# Mutating a Nanobody Against Chorismate Mutase

An aspartate on a helix of bacterial chorismate mutase marks this binding site, with two methionines on a nearby loop and more acidic residues toward the chain's end. The binder is a 124-residue nanobody. Every complex here is modelled, and every binding outcome is a prediction rather than a measurement.

Target sequence: MLNLDDVRKSIDEIDSNLIQLLAKRYSICREVAHYKKTNGIPMMQPNRVEEVKGRCARMAEEQSLSGDFARQLYTLIINEACRIEDVIIDGE

Starting nanobody: QVQLVESGGSLVQPGGSLRLSCAASGRTSRISVSGWFRQAPGKEREFVAAISKYTGDTNYADSAKGRFTLSRDNTKNTVYLQMNSLKPDDTAVYYCAAKRNVLLTLTLESADYWGQGTQVTVSS

Here is the predicted structure of the unmutated complex.
Amino acid sequence: MLNLDDVRKSIDEIDSNLIQLLAKRYSICREVAHYKKTNGIPMMQPNRVEEVKGRCARMAEEQSLSGDFARQLYTLIINEACRIEDVIIDGE
Amino acid sequence: QVQLVESGGSLVQPGGSLRLSCAASGRTSRISVSGWFRQAPGKEREFVAAISKYTGDTNYADSAKGRFTLSRDNTKNTVYLQMNSLKPDDTAVYYCAAKRNVLLTLTLESADYWGQGTQVTVSS
């Protein structure tokens, strides 16, 4: 028998972990941006962007999630990563 | 610190085509989403289309879907609005707009930067 309060606590813990992982991902993006700036590497890496979207869609489908949903989710995640890197490389 | 300059507005016949340009200058790293609004005489400014700088994803108003195409040349910091199958109802001043955040939904309230506008007139 499901207890709604127990389920809500479990979801809250999952959401906390999701946010922490996203923060870690963007922390790595900041490190990458500094490396790119120092080495004169362009912020945009189109092949990598498409690779990440494709791989994440396939991983989602393997977990019985919508691949299209995963692509849309990672579009937003990557857009924010690019914005973070763009700001750092520009020197803000 | 960001300037947006529109060009390409003209008089065209119904069914015709026109390409608008919006060139961005200054601190363009402050732009994540760019797009177009339009304002017909006596009407409020309304959303037309928006494009992501980084992914190229687009969002169109219903009135623009299937007829207008928004594209971006990152090397020139310029967005283009290709308008086909133009109708008299498309007559308006077209304004380029841009914002810092990456959300593709572009509104009058969320736009951080505006251009001066370019006149499009569709008339027999």

Numbering runs sequentially along each chain, without an antibody scheme. Mutations are always in the nanobody, and the residues it contacts are the target's. Each round modifies the current lead, initially the starting design, and is judged against it.

## Round 1: Tyr54Met + Thr55Tyr

Problem: In CDR2, Tyr54 lies against target Met43, Met44, Cys82 and Arg83 and hydrogen-bonds to Asp86. Thr55 grazes target Lys53, Thr75 and Asn79. What do these mutations do?

Solution: Predicted affinity decreases, and no reliable pose emerges. Methionine lacks tyrosine's ring and hydroxyl, while Tyr55 adds bulk; either could be responsible.

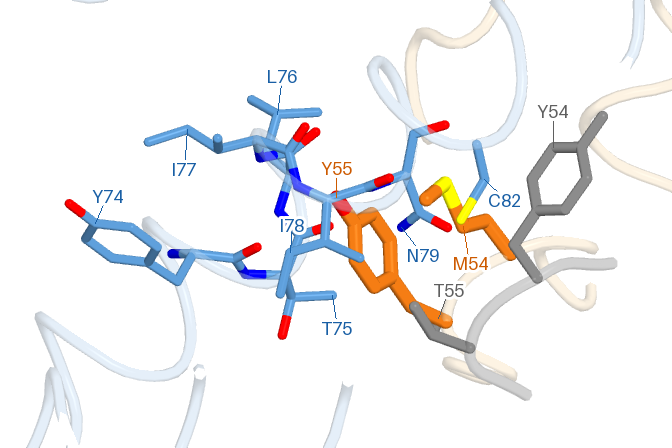
Tyr54Met + Thr55Tyr on the earlier pose near target Thr75, Asn79 and Cys82, with old side chains gray, new ones orange and target residues blue. The close-ups each come from a single predicted structure, whose polar contacts are dashed; the description keeps to bonds found in a majority of the models.

## Round 2: Ser32Asp

Problem: Ser32 in CDR1 brushes target Arg83. How does aspartate compare?

Solution: It scores below the current lead, with uncertain placement. Despite the nearby arginine, added negative charge may suit this acidic surface poorly.

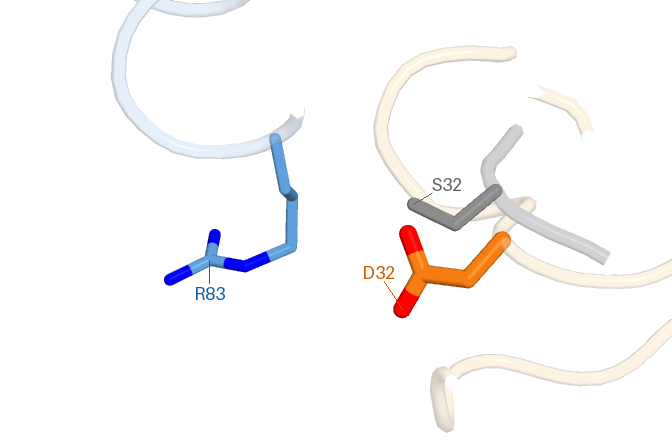
Ser32Asp beside target Arg83.

## Round 3: Val102Gly

Problem: Val102 in CDR3 rests on target Asn79, Glu80 and Arg83. What happens without its side chain?

Solution: The mutation is expected to reduce affinity, and the model cannot settle on a complex. Glycine probably sacrifices packing and loosens the loop.

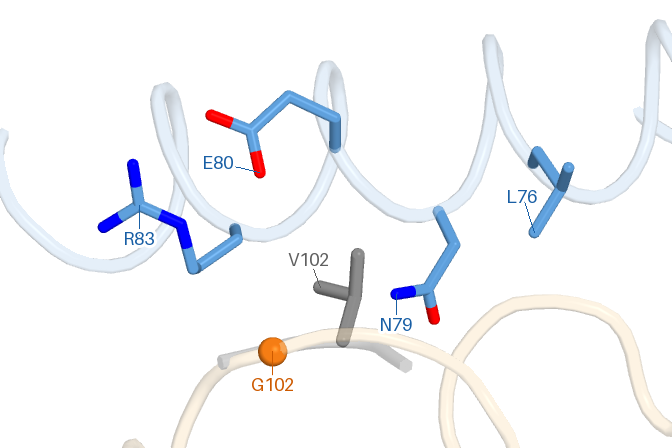
Val102Gly near target Asn79, Glu80 and Arg83.

## Round 4: Ser29Asp + Tyr54His + Val102Ser

Problem: Ser29 in CDR1 touches target Asp86 and hydrogen-bonds to Asp90. Tyr54 covers the methionine patch, and Val102 meets the helix. How do three polar replacements fare?

Solution: The variant is less likely to bind, by the model, and has no dependable pose. Repulsion at Asp29 and lost packing at the other positions are plausible causes.

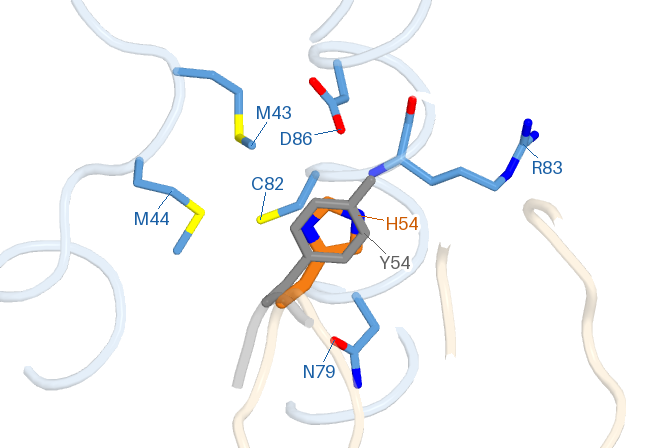
Tyr54His on the earlier pose, near target Met43, Met44 and Asp86.

## Round 5: Ser52Thr

Problem: Ser52 in CDR2 hydrogen-bonds to target Asn79. What does an extra methyl group do?

Solution: Predicted affinity falls, and the pose becomes doubtful. Threonine keeps a hydroxyl, so the contacts offer no clear explanation.

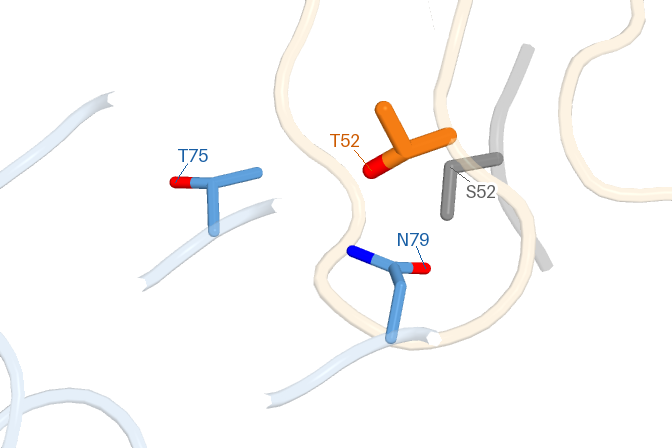
Ser52Thr near target Thr75 and Asn79.

## Round 6: Arg27Leu + Tyr54Val + Val102Arg

Problem: Arg27 in CDR1 forms a salt bridge with target Glu92, while Tyr54 and Val102 both contact target Arg83. What follows from replacing all three?

Solution: The variant scores below the current lead and lacks a trustworthy pose. It removes a charge partner and a ring and puts arginine near target Arg83, any of which might hurt.

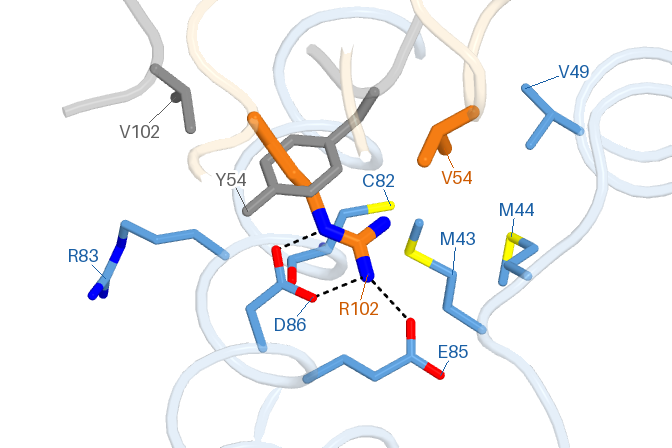
Tyr54Val + Val102Arg, with target Met43, Met44, Arg83 and Asp86.

## Round 7: Ser29Arg + Thr55Gln

Problem: Ser29 sits against target Asp86 and Asp90, and Thr55 only skims target Lys53, Thr75 and Asn79. How do longer side chains fare?

Solution: Predicted affinity increases greatly, and this variant becomes the current lead. Arg29 lies along both aspartates and forms a salt bridge with Asp86. Gln55 contacts target Val49 and Thr75 and hydrogen-bonds to target Lys53, Asn79 and the Thr75 backbone. Elsewhere, nanobody Arg30 gains a salt bridge to Asp90, and nanobody Asp57 a hydrogen bond to Asn79.

Arginine likely complements the acidic patch, while glutamine's amide can both donate and accept hydrogen bonds. Their separate contributions are unknown.

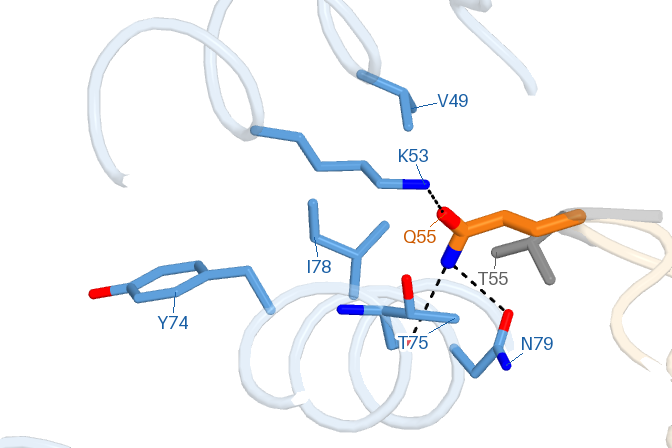
Thr55Gln among target Val49, Lys53, Thr75 and Asn79.

## Round 8: Gln55Met + Val102Lys

Problem: Gln55 hydrogen-bonds to three target residues, and Val102 leans on target Asn79, Glu80 and Arg83. What do methionine and lysine bring?

Solution: The pair is expected to reduce affinity sharply, with no convincing complex. Methionine cannot reproduce the amide's bonds, and lysine may repel target Arg83.

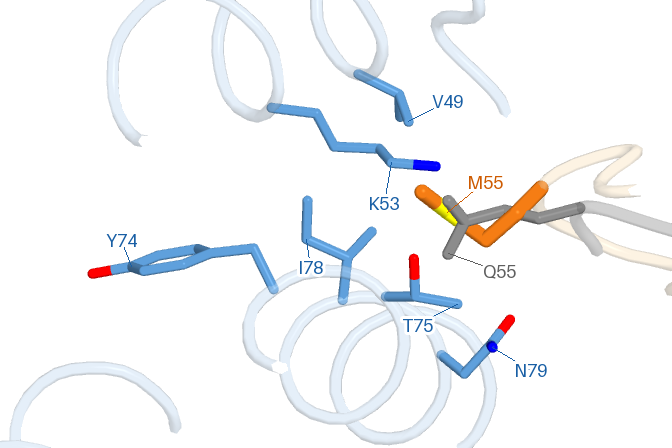
Gln55Met near target Val49, Lys53, Thr75 and Asn79.

## Round 9: Arg100Ala

Problem: Arg100 in CDR3 makes only glancing contact with target Arg83. What does shortening it do?

Solution: Predicted affinity drops steeply, and placement is unreliable. So light a contact does not explain the loss.

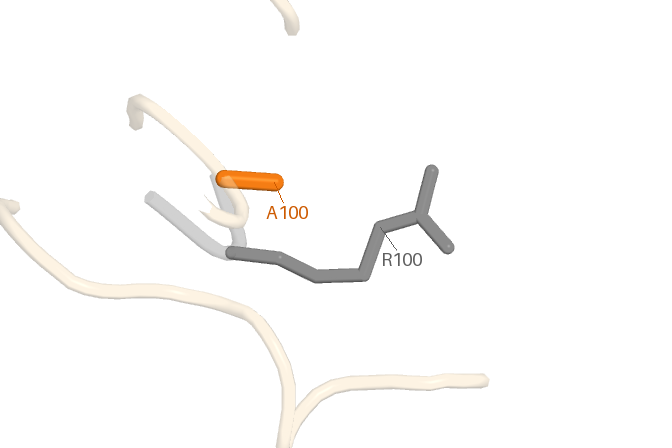
Arg100Ala, with no target residue close enough to draw.

## Round 10: Lys53Arg

Problem: The nanobody's Lys53, in CDR2, forms a salt bridge with target Asp86. How does another positive residue compare?

Solution: Arginine scores far below the current lead and yields no dependable pose. Charge is conserved, so its broader tip may fit poorly where nanobody Arg29 and Tyr54 also converge.

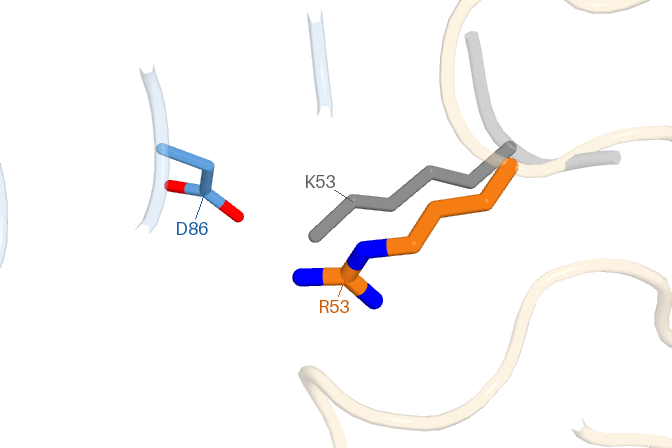
Lys53Arg beside target Asp86.

## Round 11: Arg27Asn + Ser32Asp + Val102Gln

Problem: Arg27 now pairs with target Asp90 and hydrogen-bonds to the Gly91 backbone. Ser32 grazes target Arg83, and Val102 rests against the helix. What is the combined effect?

Solution: The variant is much less likely to bind, by the model, which cannot place it confidently. CDR1 becomes less positive, probably a drawback here, though Gln102 may also contribute.

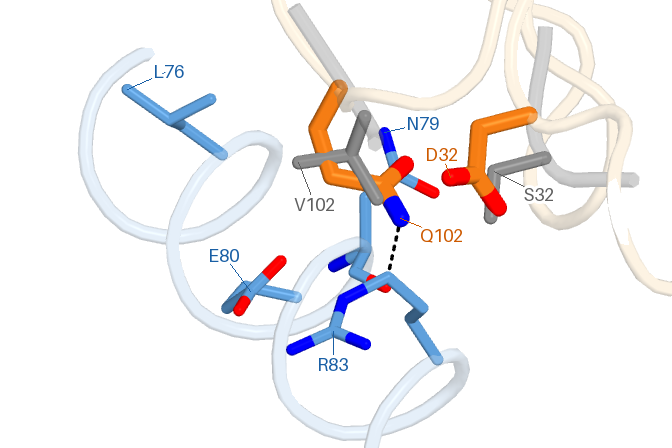
Val102Gln + Ser32Asp near target Asn79, Glu80 and Arg83.

## Round 12: Arg29Gly + Ser52Gly + Val102Thr

Problem: Arg29 forms a salt bridge with target Asp86, Ser52 now only brushes target Asn79, and Val102 touches target Asn79, Glu80 and Arg83. How do these mutations fare together?

Solution: Predicted affinity decreases. Gly29 merely skims target Asp86, Val87 and Asp90, Gly52 has no steady contact, and nanobody Arg30 loses its bridge to Asp90. Thr102, shaped like valine, keeps Asn79 and Arg83 but loses Glu80. The two missing salt bridges are a likely cause, though no mutation is isolated.

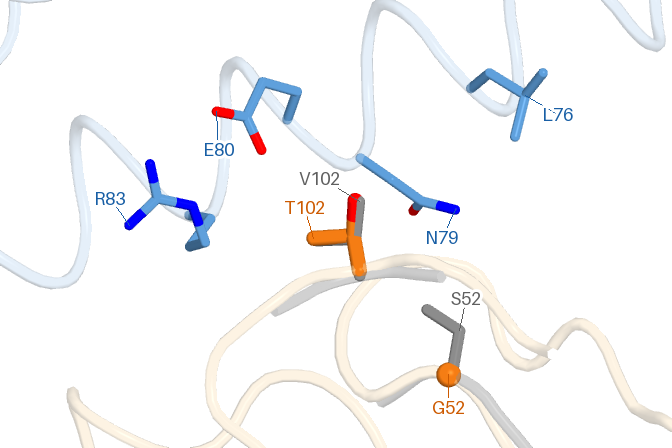
Val102Thr + Ser52Gly near target Asn79, Glu80 and Arg83.

## Round 13: Lys53Tyr

Problem: Nanobody Lys53 offers its charge to target Asp86. What happens with an aromatic residue there?

Solution: Tyrosine is expected to reduce affinity greatly, and the pose is unresolved. It cannot form the salt bridge. Taken with the arginine result, this suggests that lysine's slender shape matters alongside its charge.

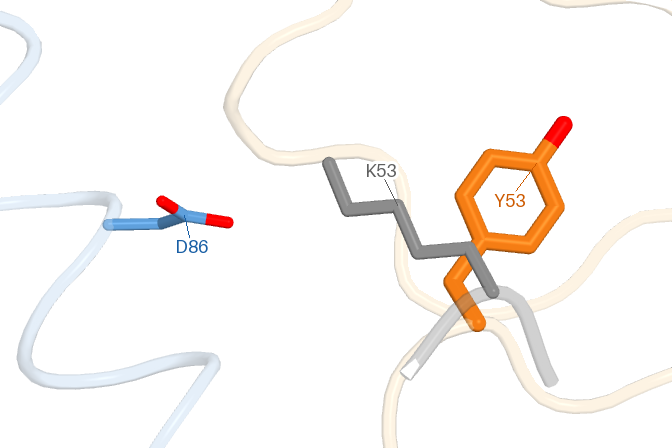
Lys53Tyr on the earlier pose, beside target Asp86.

## Round 14: Tyr54Lys

Problem: Tyr54 spans target Met43, Met44, Asn79, Cys82 and Arg83 and hydrogen-bonds to Asp86. How does lysine compare?

Solution: It scores far below the current lead, without a credible pose. Lysine could in principle pair with the aspartate, but probably cannot replace the ring's broad contact with the methionines and cysteine.

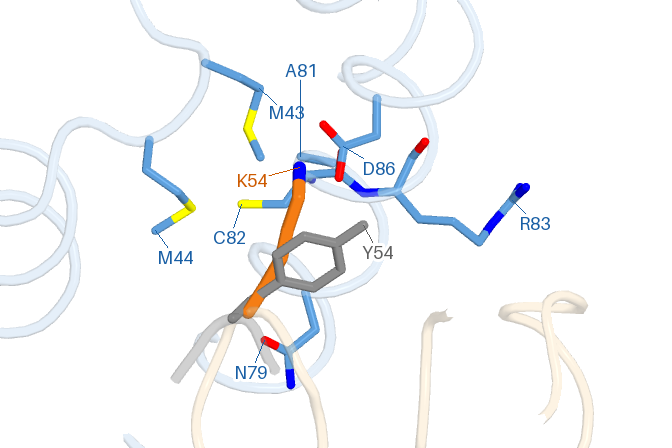
Tyr54Lys on the earlier pose, near target Met43, Met44, Cys82 and Asp86.

## Round 15: Asp57Glu

Problem: Asp57 in CDR2 touches target Thr75 and hydrogen-bonds to Asn79. What does one more methylene do?

Solution: The mutation is expected to enhance affinity and is carried into the current lead. Glu57 keeps both contacts, while nanobody Arg30 gains contact with target Val87. Extra reach may let the partners settle more comfortably, but that is an inference.

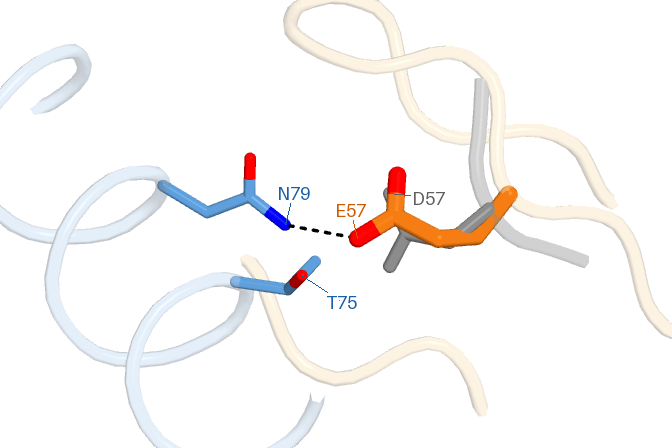
Asp57Glu beside target Thr75 and Asn79.

## Round 16: Arg100Gln

Problem: Arg100 lies at the fringe of the interface, just reaching target Arg83. How does a neutral amide fare?

Solution: Predicted affinity decreases sharply, with no reliable placement. As with alanine, the direct contacts do not account for it.

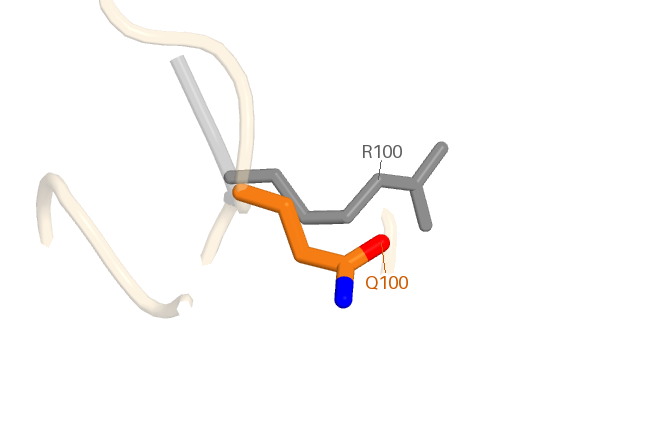
Arg100Gln on the earlier pose, with no target residue close enough to draw.

## Round 17: Arg29Asn + Arg30Asn

Problem: Arg29 bridges to target Asp86 and touches Ile89 and Asp90. Arg30 bridges to target Asp90, touches Val87 and hydrogen-bonds to the Gly91 backbone. What do two asparagines change?

Solution: The variant is far less likely to bind, by the model, and its pose is uncertain. Short, neutral side chains presumably lack the reach and charge this acidic stretch favors.

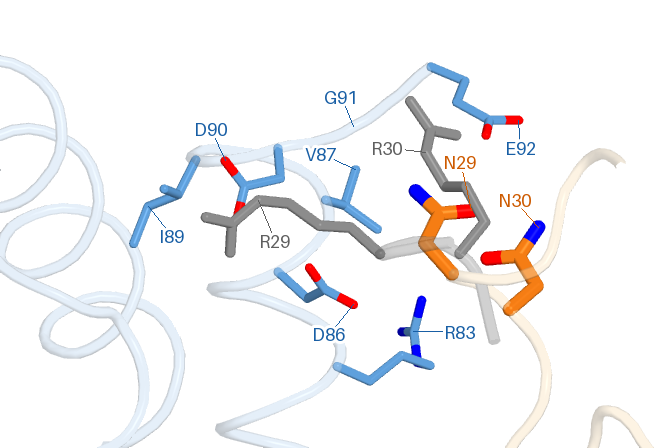
Arg29Asn + Arg30Asn near target Asp86, Val87, Asp90 and Gly91.

## Round 18: Tyr54Asn + Gln55Phe + Asn101Arg

Problem: Tyr54 covers the methionine patch, Gln55 bonds to target Lys53, Thr75 and Asn79, and Asn101 in CDR3 grazes target Arg83. How does this trio fare?

Solution: It scores far below the current lead, and no firm pose appears. Losing the ring at 54 and the amide at 55 probably disrupts CDR2's fit; Arg101's role is unclear.

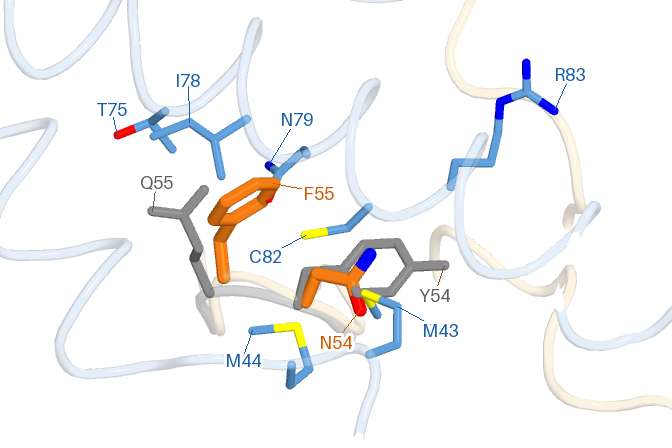
Tyr54Asn + Gln55Phe on the earlier pose, near target Met43, Met44, Thr75 and Asn79.

## Round 19: Ser52Asn + Arg100Gln + Asp112Glu

Problem: Ser52 brushes target Asn79, Arg100 skims target Arg83, and Asp112 in CDR3 has no steady target contact. What do these mutations do together?

Solution: Predicted affinity increases, and all three join the current lead. Asn52 still brushes Asn79, Gln100 lightly touches Arg83 and Val87, and Glu112 makes no lasting contact. These contacts do not explain the gain. Arg100Gln alone is strongly unfavorable in the model, so its effect apparently depends on one or both accompanying mutations.

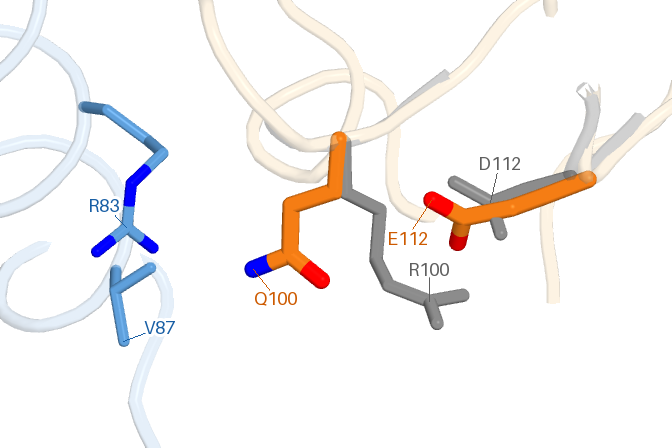
Arg100Gln + Asp112Glu, with target Arg83 and Val87.

## The final design

The best design overall carries Ser29Arg + Ser52Asn + Thr55Gln + Asp57Glu + Arg100Gln + Asp112Glu. It scores far above the starting nanobody, and its predicted interface is confident.

Final sequence: QVQLVESGGSLVQPGGSLRLSCAASGRTRRISVSGWFRQAPGKEREFVAAINKYQGETNYADSAKGRFTLSRDNTKNTVYLQMNSLKPDDTAVYYCAAKQNVLLTLTLESAEYWGQGTQVTVSS

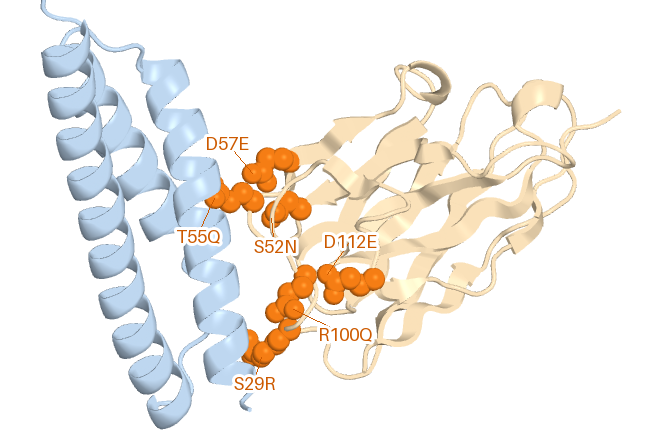
The final complex, with the target pale blue, the nanobody pale orange and mutated side chains as orange spheres.

## What this target wants

The predictions favor long, positive side chains facing target Asp86 and Asp90: arginines at nanobody positions 27, 29 and 30, and specifically lysine at 53. They favor tyrosine at 54, whose ring covers target Met43, Met44 and Cys82 while its hydroxyl can reach Asp86. Around target Thr75 and Asn79, they favor hydrogen-bonding reach from Gln55 and Glu57, with compact, nonpolar Val102 against the helix.

They disfavor added acids or lost arginines in CDR1, replacing nanobody Lys53, Tyr54 or Val102, and hydrophobic residues at 55, although much of this evidence comes from combined mutations. Light contact does not make a position safe to change: in the model, Ser52Thr is unfavorable, and replacing Arg100 is tolerated only in combination.